Edits to a nanobody directed against a nonstructural protein

The surface covered by the nanobody lay mostly toward the C-terminal end of its target, a nonstructural protein. It comprised a largely hydrophobic strand, the short helix and loop that followed it, and one face of an earlier helix, with charged side chains set among aliphatic and aromatic ones.

Target sequence: MKLNVYVIRDQRTCFMTPTFDYNDQSAIRNFEHAVLQKESLFNSHAEDYSIYRIGEYDNQTGIISPEVSPVLILDGKDFGSFKEVH

Starting nanobody: QVQLVESGGGLVQAGGSLRLSCAASGFTYEVWRMEWYRQAPGKEREGVARILLGGHGTRYADSVKGRFTISRDNAKNTVYLQMNSLKPEDTAVYYCNVDVRIGPDEREDYWGQGTQVTVSA

Predicted structure:
């Protein structure tokens, strides 16, 4: 079975410990949920965090195949206020 | 090129309902953020509702909470705004705004042309 490898990046520090998920939709749903938890650091500083897909893991071969570069999946800035439109 | 097609505006009596749609097409990546804005005569354009790709992460302006519901159909890349219990002060041109990924680390937002909603007393 192949899983995707995701990381949350804290713009102020670094990429966090990788996690596995079946697809981008599931990973995005989990990230959105984490941001909405009132007590989480993600909730109070959502703009600093983003989620990237960085590769694949095949659990039959044990091989990790990286993306050429991290692919931005969802930016925490999207949880912010509405745009000011003049 | 990304295209936005808005529909569903019109004239309705106070207390009535309308459902706006905005279909986004012409992009390679998924649409991350879909928003509705509105602009009444003589006022600044204001945010009304937002929904993110996962279907969570919704936000509403205080003036529409409990009356308006945003939803999206990711298969059609379409955002909807169900507007219930409409009031004359909801009269405005409603604009959709979508945020689309155009590269691995690039994104761009697009505005629709607007659709008129008029609520009579």
């Amino acid at each position: 079975m192949k899983l995707n490898v995701y990381v949350i990046r804290d713009q102020r520090t670094c990429f966090m410990t990788p996690t596995f998920d079946y697809n981008d939709q599931s990973a995005i749903r989990n990230f959105e949920h984490a941001v909405l938890q009132k007590e989480s650091l993600f909730n109070s500083h959502a703009e600093d965090y983003s989620i990237y897909r960085i590769g694949e893991y095949d659990n039959q071969t044990g091989i990790i195949s990286p993306e050429v570069s991290p692919v931005l999946i969802l930016d925490g800035k999207d949880f912010g206020s509405f745009k000011e439109v003049h | 090129q990304v295209q936005l097609v808005e529909s569903g505006g019109g004239l309705v009596q106070a207390g009535g309902s309308l459902r706006l749609s905005c279909a986004a097409s012409g992009f390679t990546y998924e649409v991350w953020r879909m928003e509705w804005y509105r602009q009444a005569p003589g006022k600044e354009r204001e945010g009304v509702a937002r929904i993110l790709l996962g279907g969570h992460g919704t936000r509403y302006a205080d003036s529409v909470k409990g009356r308006f519901t945003i939803s999206r159909d990711n298969a059609k890349n379409t955002v909807y705004l169900q507007m219930n219990s409409l009031k004359p002060e909801d009269t405005a041109v409603y604009y959709c705004n979508v945020d689309v990924r155009i590269g691995p680390d690039e994104r761009e937002d697009y505005w629709g042309q607007g659709t008129q909603v008029t609520v009579s007393a």

All structures were generated by a model and all effects on binding were predicted from them, so nothing was measured. Residues were numbered sequentially along each chain, without an antibody numbering scheme. Each round edited the best design so far, called the baseline. The first baseline was the starting nanobody, which could not be placed on the target with confidence.

Round 1. Variant L52F gave a predicted affinity about equal to that of the baseline. The edit replaced an aliphatic CDR2 side chain with a larger aromatic one, keeping the position hydrophobic. Neither version had a reliable pose from which to read contacts, and Leu52 was retained.

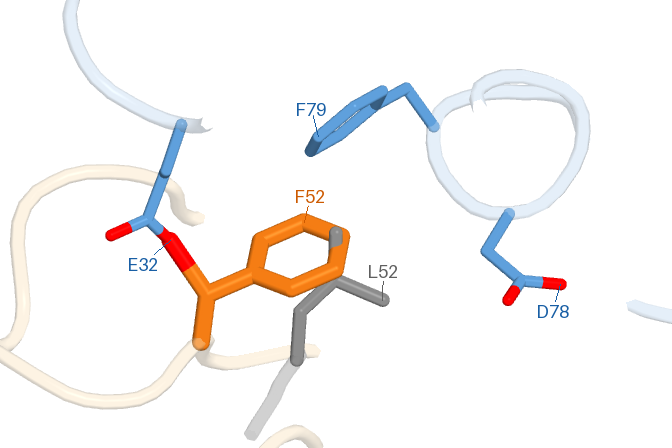
The L52F site, with the old side chain in gray, the new one in orange, and target Glu32, Asp78 and Phe79 in blue. These views use one predicted model apiece and draw its polar contacts as dashes; a bond that most other predictions lack is treated as absent in the text.

Round 2. Variant G47I+A49W behaved in the model as a compromised binder. Two small framework residues became bulky and hydrophobic, and the pose remained uncertain. Crowding within the framework was a possible cause, but no contacts supported this or separated the edits. Both were dropped.

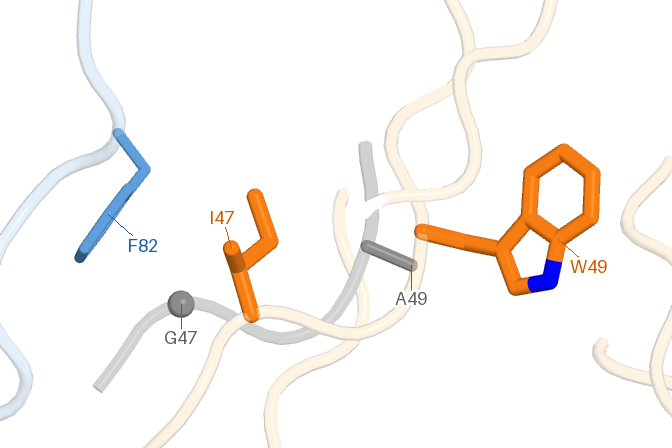
The G47I+A49W sites, shown with target Phe82.

Round 3. The predicted effect of A49G+G55R on binding was essentially null. Where the baseline had offered no dependable contacts, framework Gly49 now grazed target Phe82, and Arg55 in CDR2 just reached target Glu32. Arginine can pair with glutamate, but so marginal an approach probably added little. The baseline was unchanged.

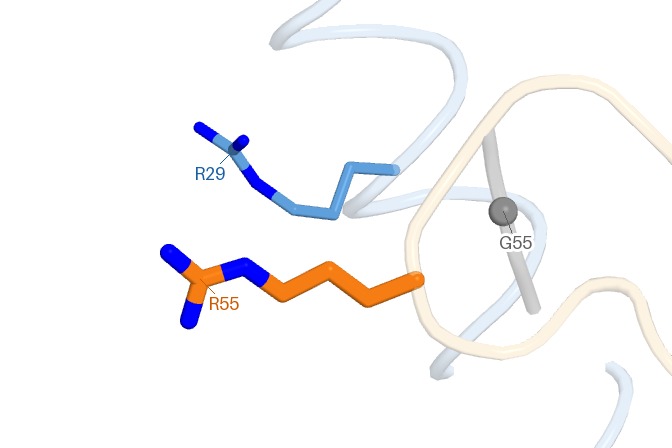
The G55R site, shown with target Arg29.

Round 4. In terms of predicted binding, N97D left the nanobody on par with the baseline. The edit put a negative charge on a CDR3 side chain with little change in size, and Asp97 formed a salt bridge with target Lys83. Why this complementary pairing brought no advantage over the unplaced baseline was unclear. Asn97 was kept.

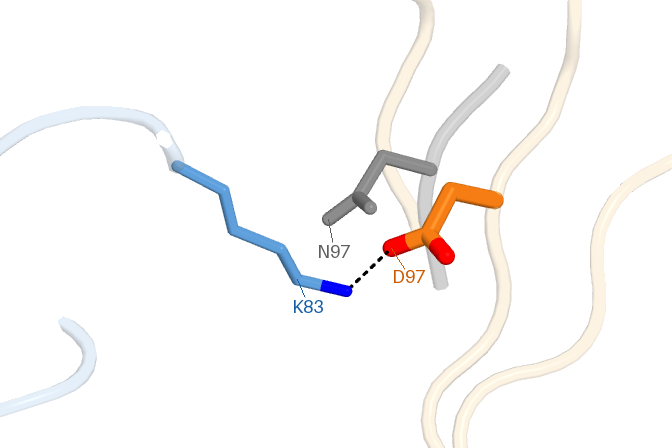
The N97D site, shown with target Lys83.

Round 5. After L53F, the binder was expected to match the baseline in affinity. Leu53 in CDR2 had no assignable partner, whereas Phe53 rested against target Ile28 in the earlier helix. The two nonpolar side chains were chemically compatible, but the contact brought no evident benefit and the edit was not adopted.

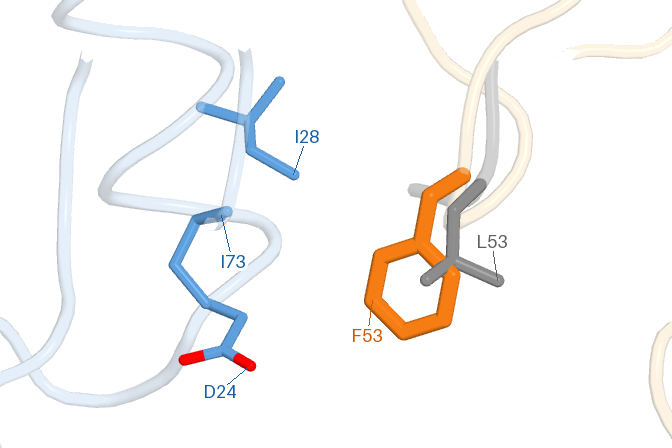
The L53F site with target Asp24, Ile28 and Ile73, the old binder superimposed on the new pose.

Round 6. Variant L53D yielded parity in predicted affinity. The same CDR2 position now carried a short, charged side chain, and its placement was as uncertain as before. The similar results for phenylalanine and aspartate suggested that this position mattered little in the starting nanobody. Leu53 stayed.

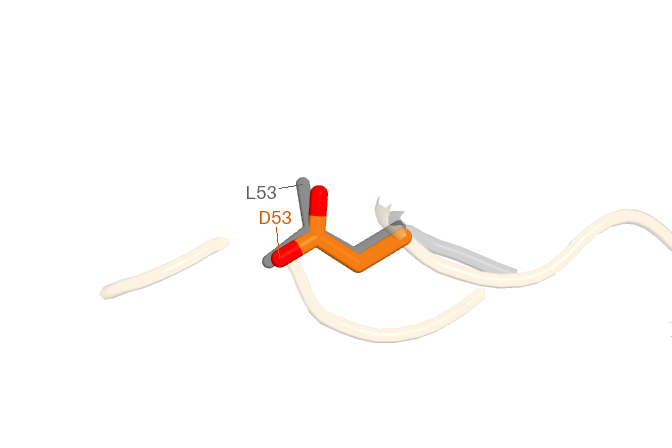
The L53D site, with the old binder superimposed on the new pose and no target residue near enough to draw.

Round 7. Variant R107K behaved in the model as a binder equivalent to the baseline. Lys107 in CDR3 made a salt bridge with target Asp78 in the short helix, while the original arginine could not be assigned a partner. Conservation of the positive charge plausibly accounted for the neutral result. Arg107 was retained.

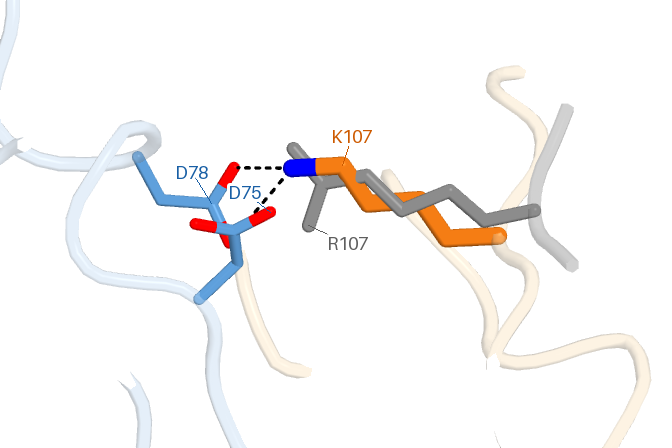
The R107K site, shown with target Asp75 and Asp78.

Round 8. The computed effect of G47K+R101L on binding was unfavorable. The pair added a long, positive side chain to the framework and exchanged a CDR3 arginine for a hydrophobic residue. Without a trustworthy pose before or after, the loss could not be traced to either position, and neither edit was kept.

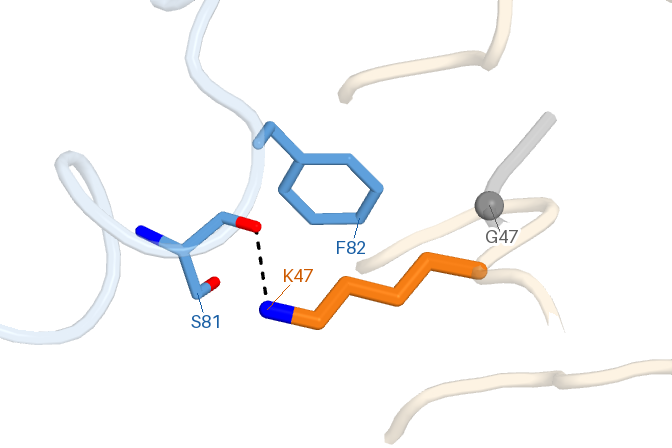
The G47K site, shown with target Ser81 and Phe82.

Round 9. For binding the target, G47Y+R50K was predicted to be inferior to the baseline. Framework Gly47 gained an aromatic ring, while CDR2 position 50 kept its charge but lost the guanidinium group, which can donate several hydrogen bonds at once. Either change might have been costly, and the unresolved pose could not distinguish them. Both were discarded.

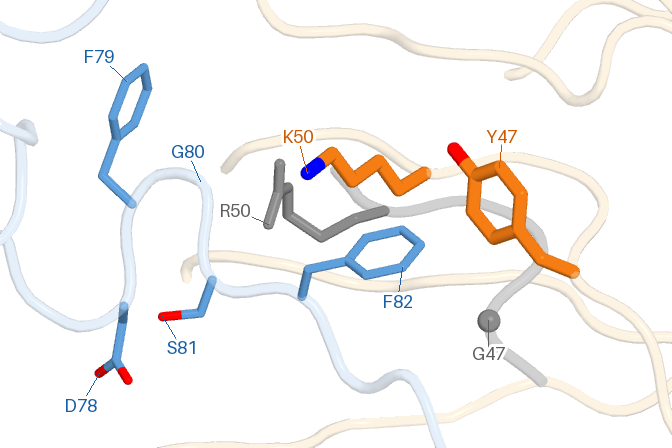
The G47Y+R50K sites, shown with the target segment from Asp78 to Phe82.

Round 10. After G47L+P104I, the binder showed a loss in predicted affinity. Branched hydrophobic residues replaced a flexible framework glycine and a rigid CDR3 proline, and no clear binding mode emerged. Every replacement of binder Gly47 had now accompanied a loss, which suggested poor tolerance of a large side chain there, although each had come with a second edit. The baseline stood.

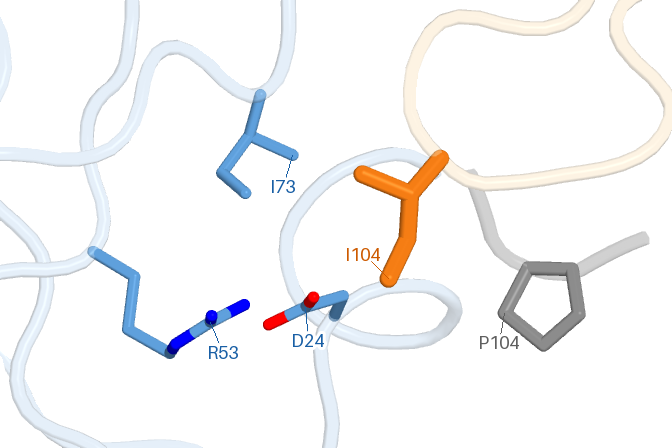
The P104I site with target Asp24, Arg53 and Ile73, the old binder superimposed on the new pose.

Round 11. The edit R50E had an unfavorable predicted effect on binding. It reversed a CDR2 charge and, being made alone, tied the loss to binder position 50. The pose was again undefined, so contacts gave no explanation. A need for arginine itself would fit both this result and that of the lysine-containing pair in round 9. Arg50 was kept.

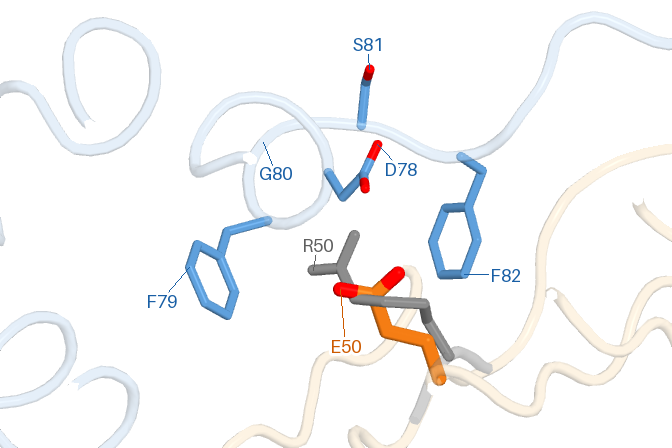
The R50E site, shown with target Asp78, Phe79, Gly80, Ser81 and Phe82.

Round 12. Variant V48Q+L52T behaved in the model as a greatly improved binder. In place of the earlier uncertain pose, Thr52 in CDR2 hydrogen-bonded to target Glu32 and sat against target Asp78 and Phe79, linking the two helices. Framework Gln48 only brushed target Phe82. Threonine combines a hydroxyl with a compact nonpolar surface, which probably suited this mixed site better than leucine or phenylalanine, whose side chains cannot donate such a bond. The contacts thus pointed toward Thr52, but neither edit was tested alone, so the gain belonged to the pair. Both were carried forward as the new baseline.

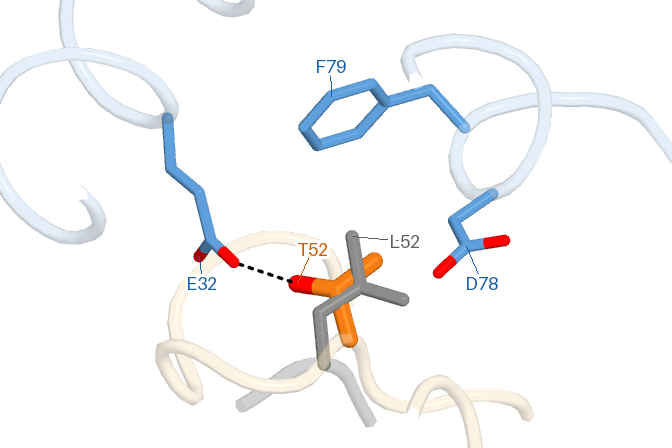
The L52T site, shown with target Glu32, Asp78 and Phe79.

Round 13. The predicted effect of E30W on binding was favorable. Glu30 in CDR1 had made no persistent contact, whereas Trp30 lay against target Ile73. The broad indole ring presumably covered this hydrophobic part of the strand as a carboxylate could not. Elsewhere, binder His56 gained a hydrogen bond to target Glu32 and left target Arg29, and binder Asp109 lost its close packing with target Lys83, so the benefit may not have been entirely local. The edit joined V48Q+L52T in the baseline.

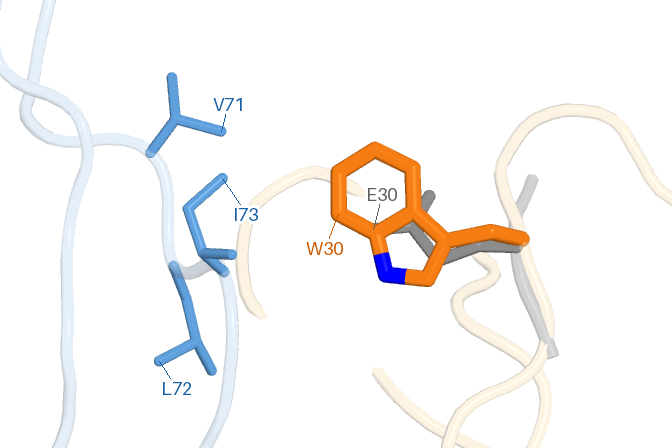
The E30W site, shown with target Val71, Leu72 and Ile73.

Round 14. In terms of modelled binding, L53M was on par with the baseline. Leu53 in CDR2 contacted target Ile28, and the flexible methionine preserved that contact while also reaching target Leu74. Binder Asp109 regained its packing against target Lys83, but binder His56 lost both a hydrogen bond and its packing with target Glu32. These changes may have offset one another, and leucine was retained.

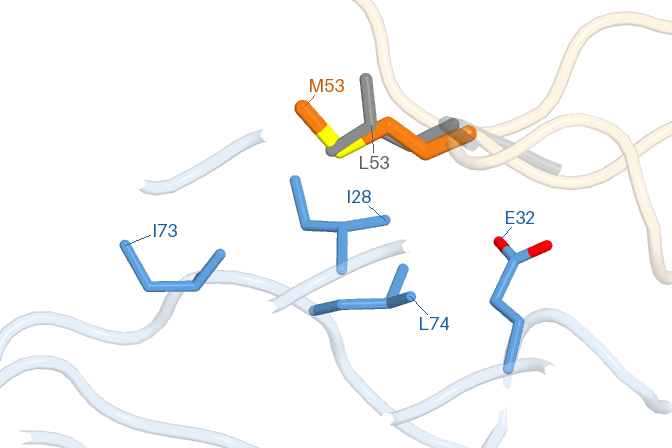
The L53M site, shown with target Ile28, Glu32, Ile73 and Leu74.

Round 15. After R107Y, the binder showed a large loss in predicted affinity. Arg107 in CDR3 had formed a salt bridge with target Asp78, whereas the neutral tyrosine found no lasting partner. Along the strand, binder Trp30 lost contact with target Ile73, and binder Arg101 lost its hydrogen bond to the backbone of target Leu72. New packing of binder Trp32 against target Asp78, and of binder Asp109 against target Lys83, did not compensate. Since lysine had been tolerated in the starting nanobody, positive charge appeared to be the important property here. The edit was rejected.

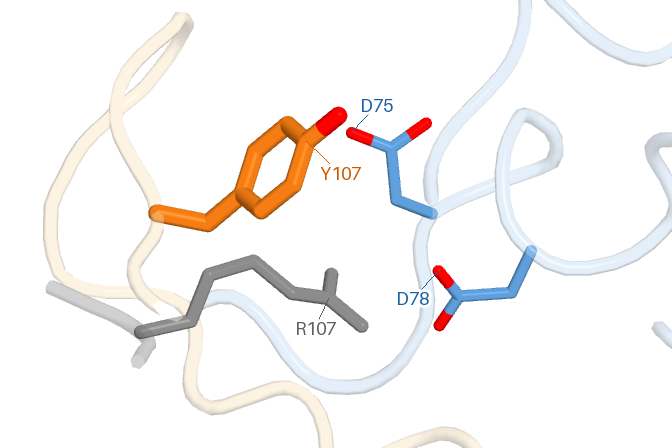
The R107Y site, shown with target Asp75 and Asp78.

Round 16. Variant P104L left predicted affinity about level with the baseline. Pro104 in CDR3 had not consistently touched the target, while Leu104 met target Val71 on the strand. The added hydrophobic contact may have been too peripheral to matter, or may have been offset by greater loop flexibility. Proline was kept.

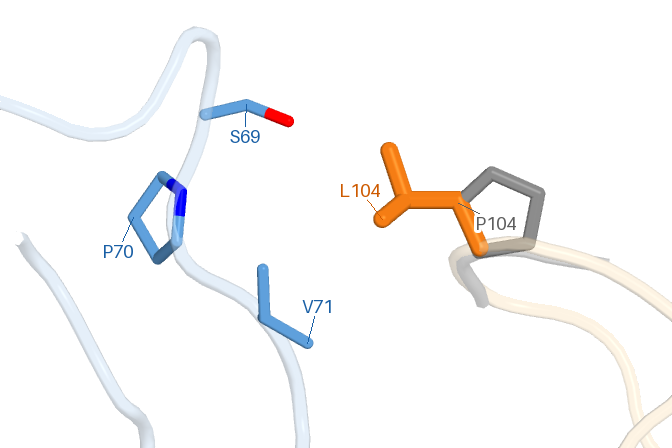
The P104L site, shown with target Ser69, Pro70 and Val71.

Round 17. Variant L53Y behaved in the model as a severely compromised binder. Tyr53 in CDR2 still contacted target Ile28, as leucine had, and binder Arg101 gained packing against target Leu72. However, hydrogen bonds were lost between binder Trp32 and the backbone of target Ile73, and between binder His56 and target Glu32. The rigid phenol ring may have displaced neighboring residues more than methionine did. Phenylalanine and aspartate had been neutral here, but in a baseline with no settled interface to disturb. The edit was dropped.

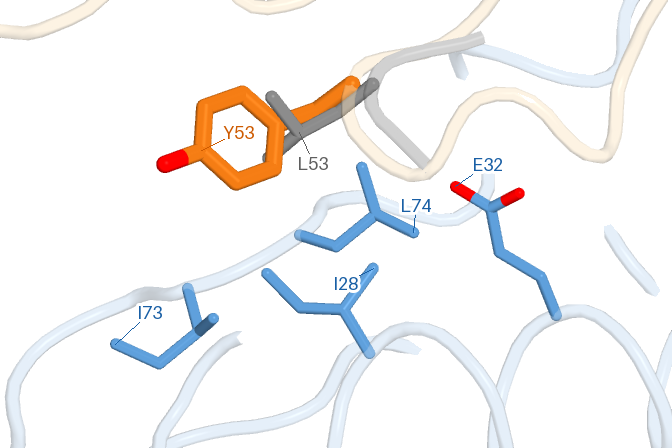
The L53Y site, shown with target Ile28, Glu32, Ile73 and Leu74.

The best design overall was E30W+V48Q+L52T. It had a confidently modelled interface and was predicted to bind far better than the starting nanobody.

Final sequence: QVQLVESGGGLVQAGGSLRLSCAASGFTYWVWRMEWYRQAPGKEREGQARITLGGHGTRYADSVKGRFTISRDNAKNTVYLQMNSLKPEDTAVYYCNVDVRIGPDEREDYWGQGTQVTVSA

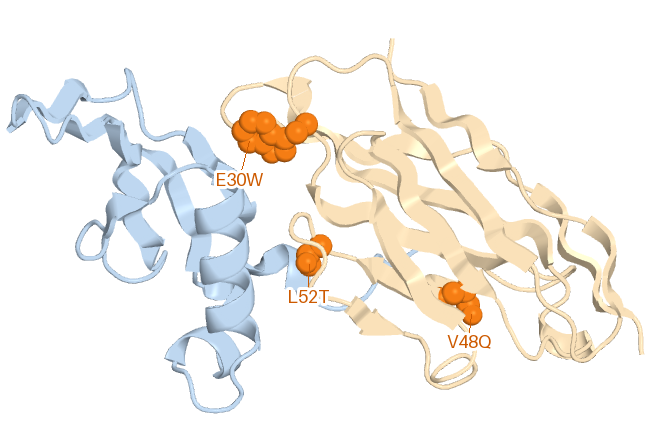
The whole final complex, with the target in pale blue, the binder in pale orange and the side chains changed by E30W+V48Q+L52T as orange spheres.

At the target's helices, the predictions favored a compact CDR2 able to donate hydrogen bonds. Binder Thr52, introduced together with Gln48, joined His56 and the Gly54 backbone in bonding to target Glu32. Binder Arg50 bonded to the target backbone from Asp78 to Gly80 and lay against target Phe79 and Phe82. Leucine or methionine at binder position 53 suited target Ile28.

Along the strand, the predictions favored aromatic cover combined with backbone hydrogen bonds. Binder Trp30 and Trp32 covered target Ile73 and Leu72, respectively, while binder Trp32 and Arg101 bonded to the strand's backbone. Beyond it, they favored complementary charges: a positive residue at binder position 107 for target Asp78, and binder Glu35, Asp99 and Asp109 around target Lys83. Framework Tyr37, Arg45 and Trp111 supplied broad side chains against target Val85.

The predictions argued against tyrosine at binder positions 53 and 107, glutamate at position 50 and, less certainly, large replacements for Gly47. They also gave no reward for an extra hydrophobic contact at binder position 53 or 104. Once a pose was established, the favored addition was one that extended nonpolar cover while preserving the existing hydrogen bonds and salt bridges.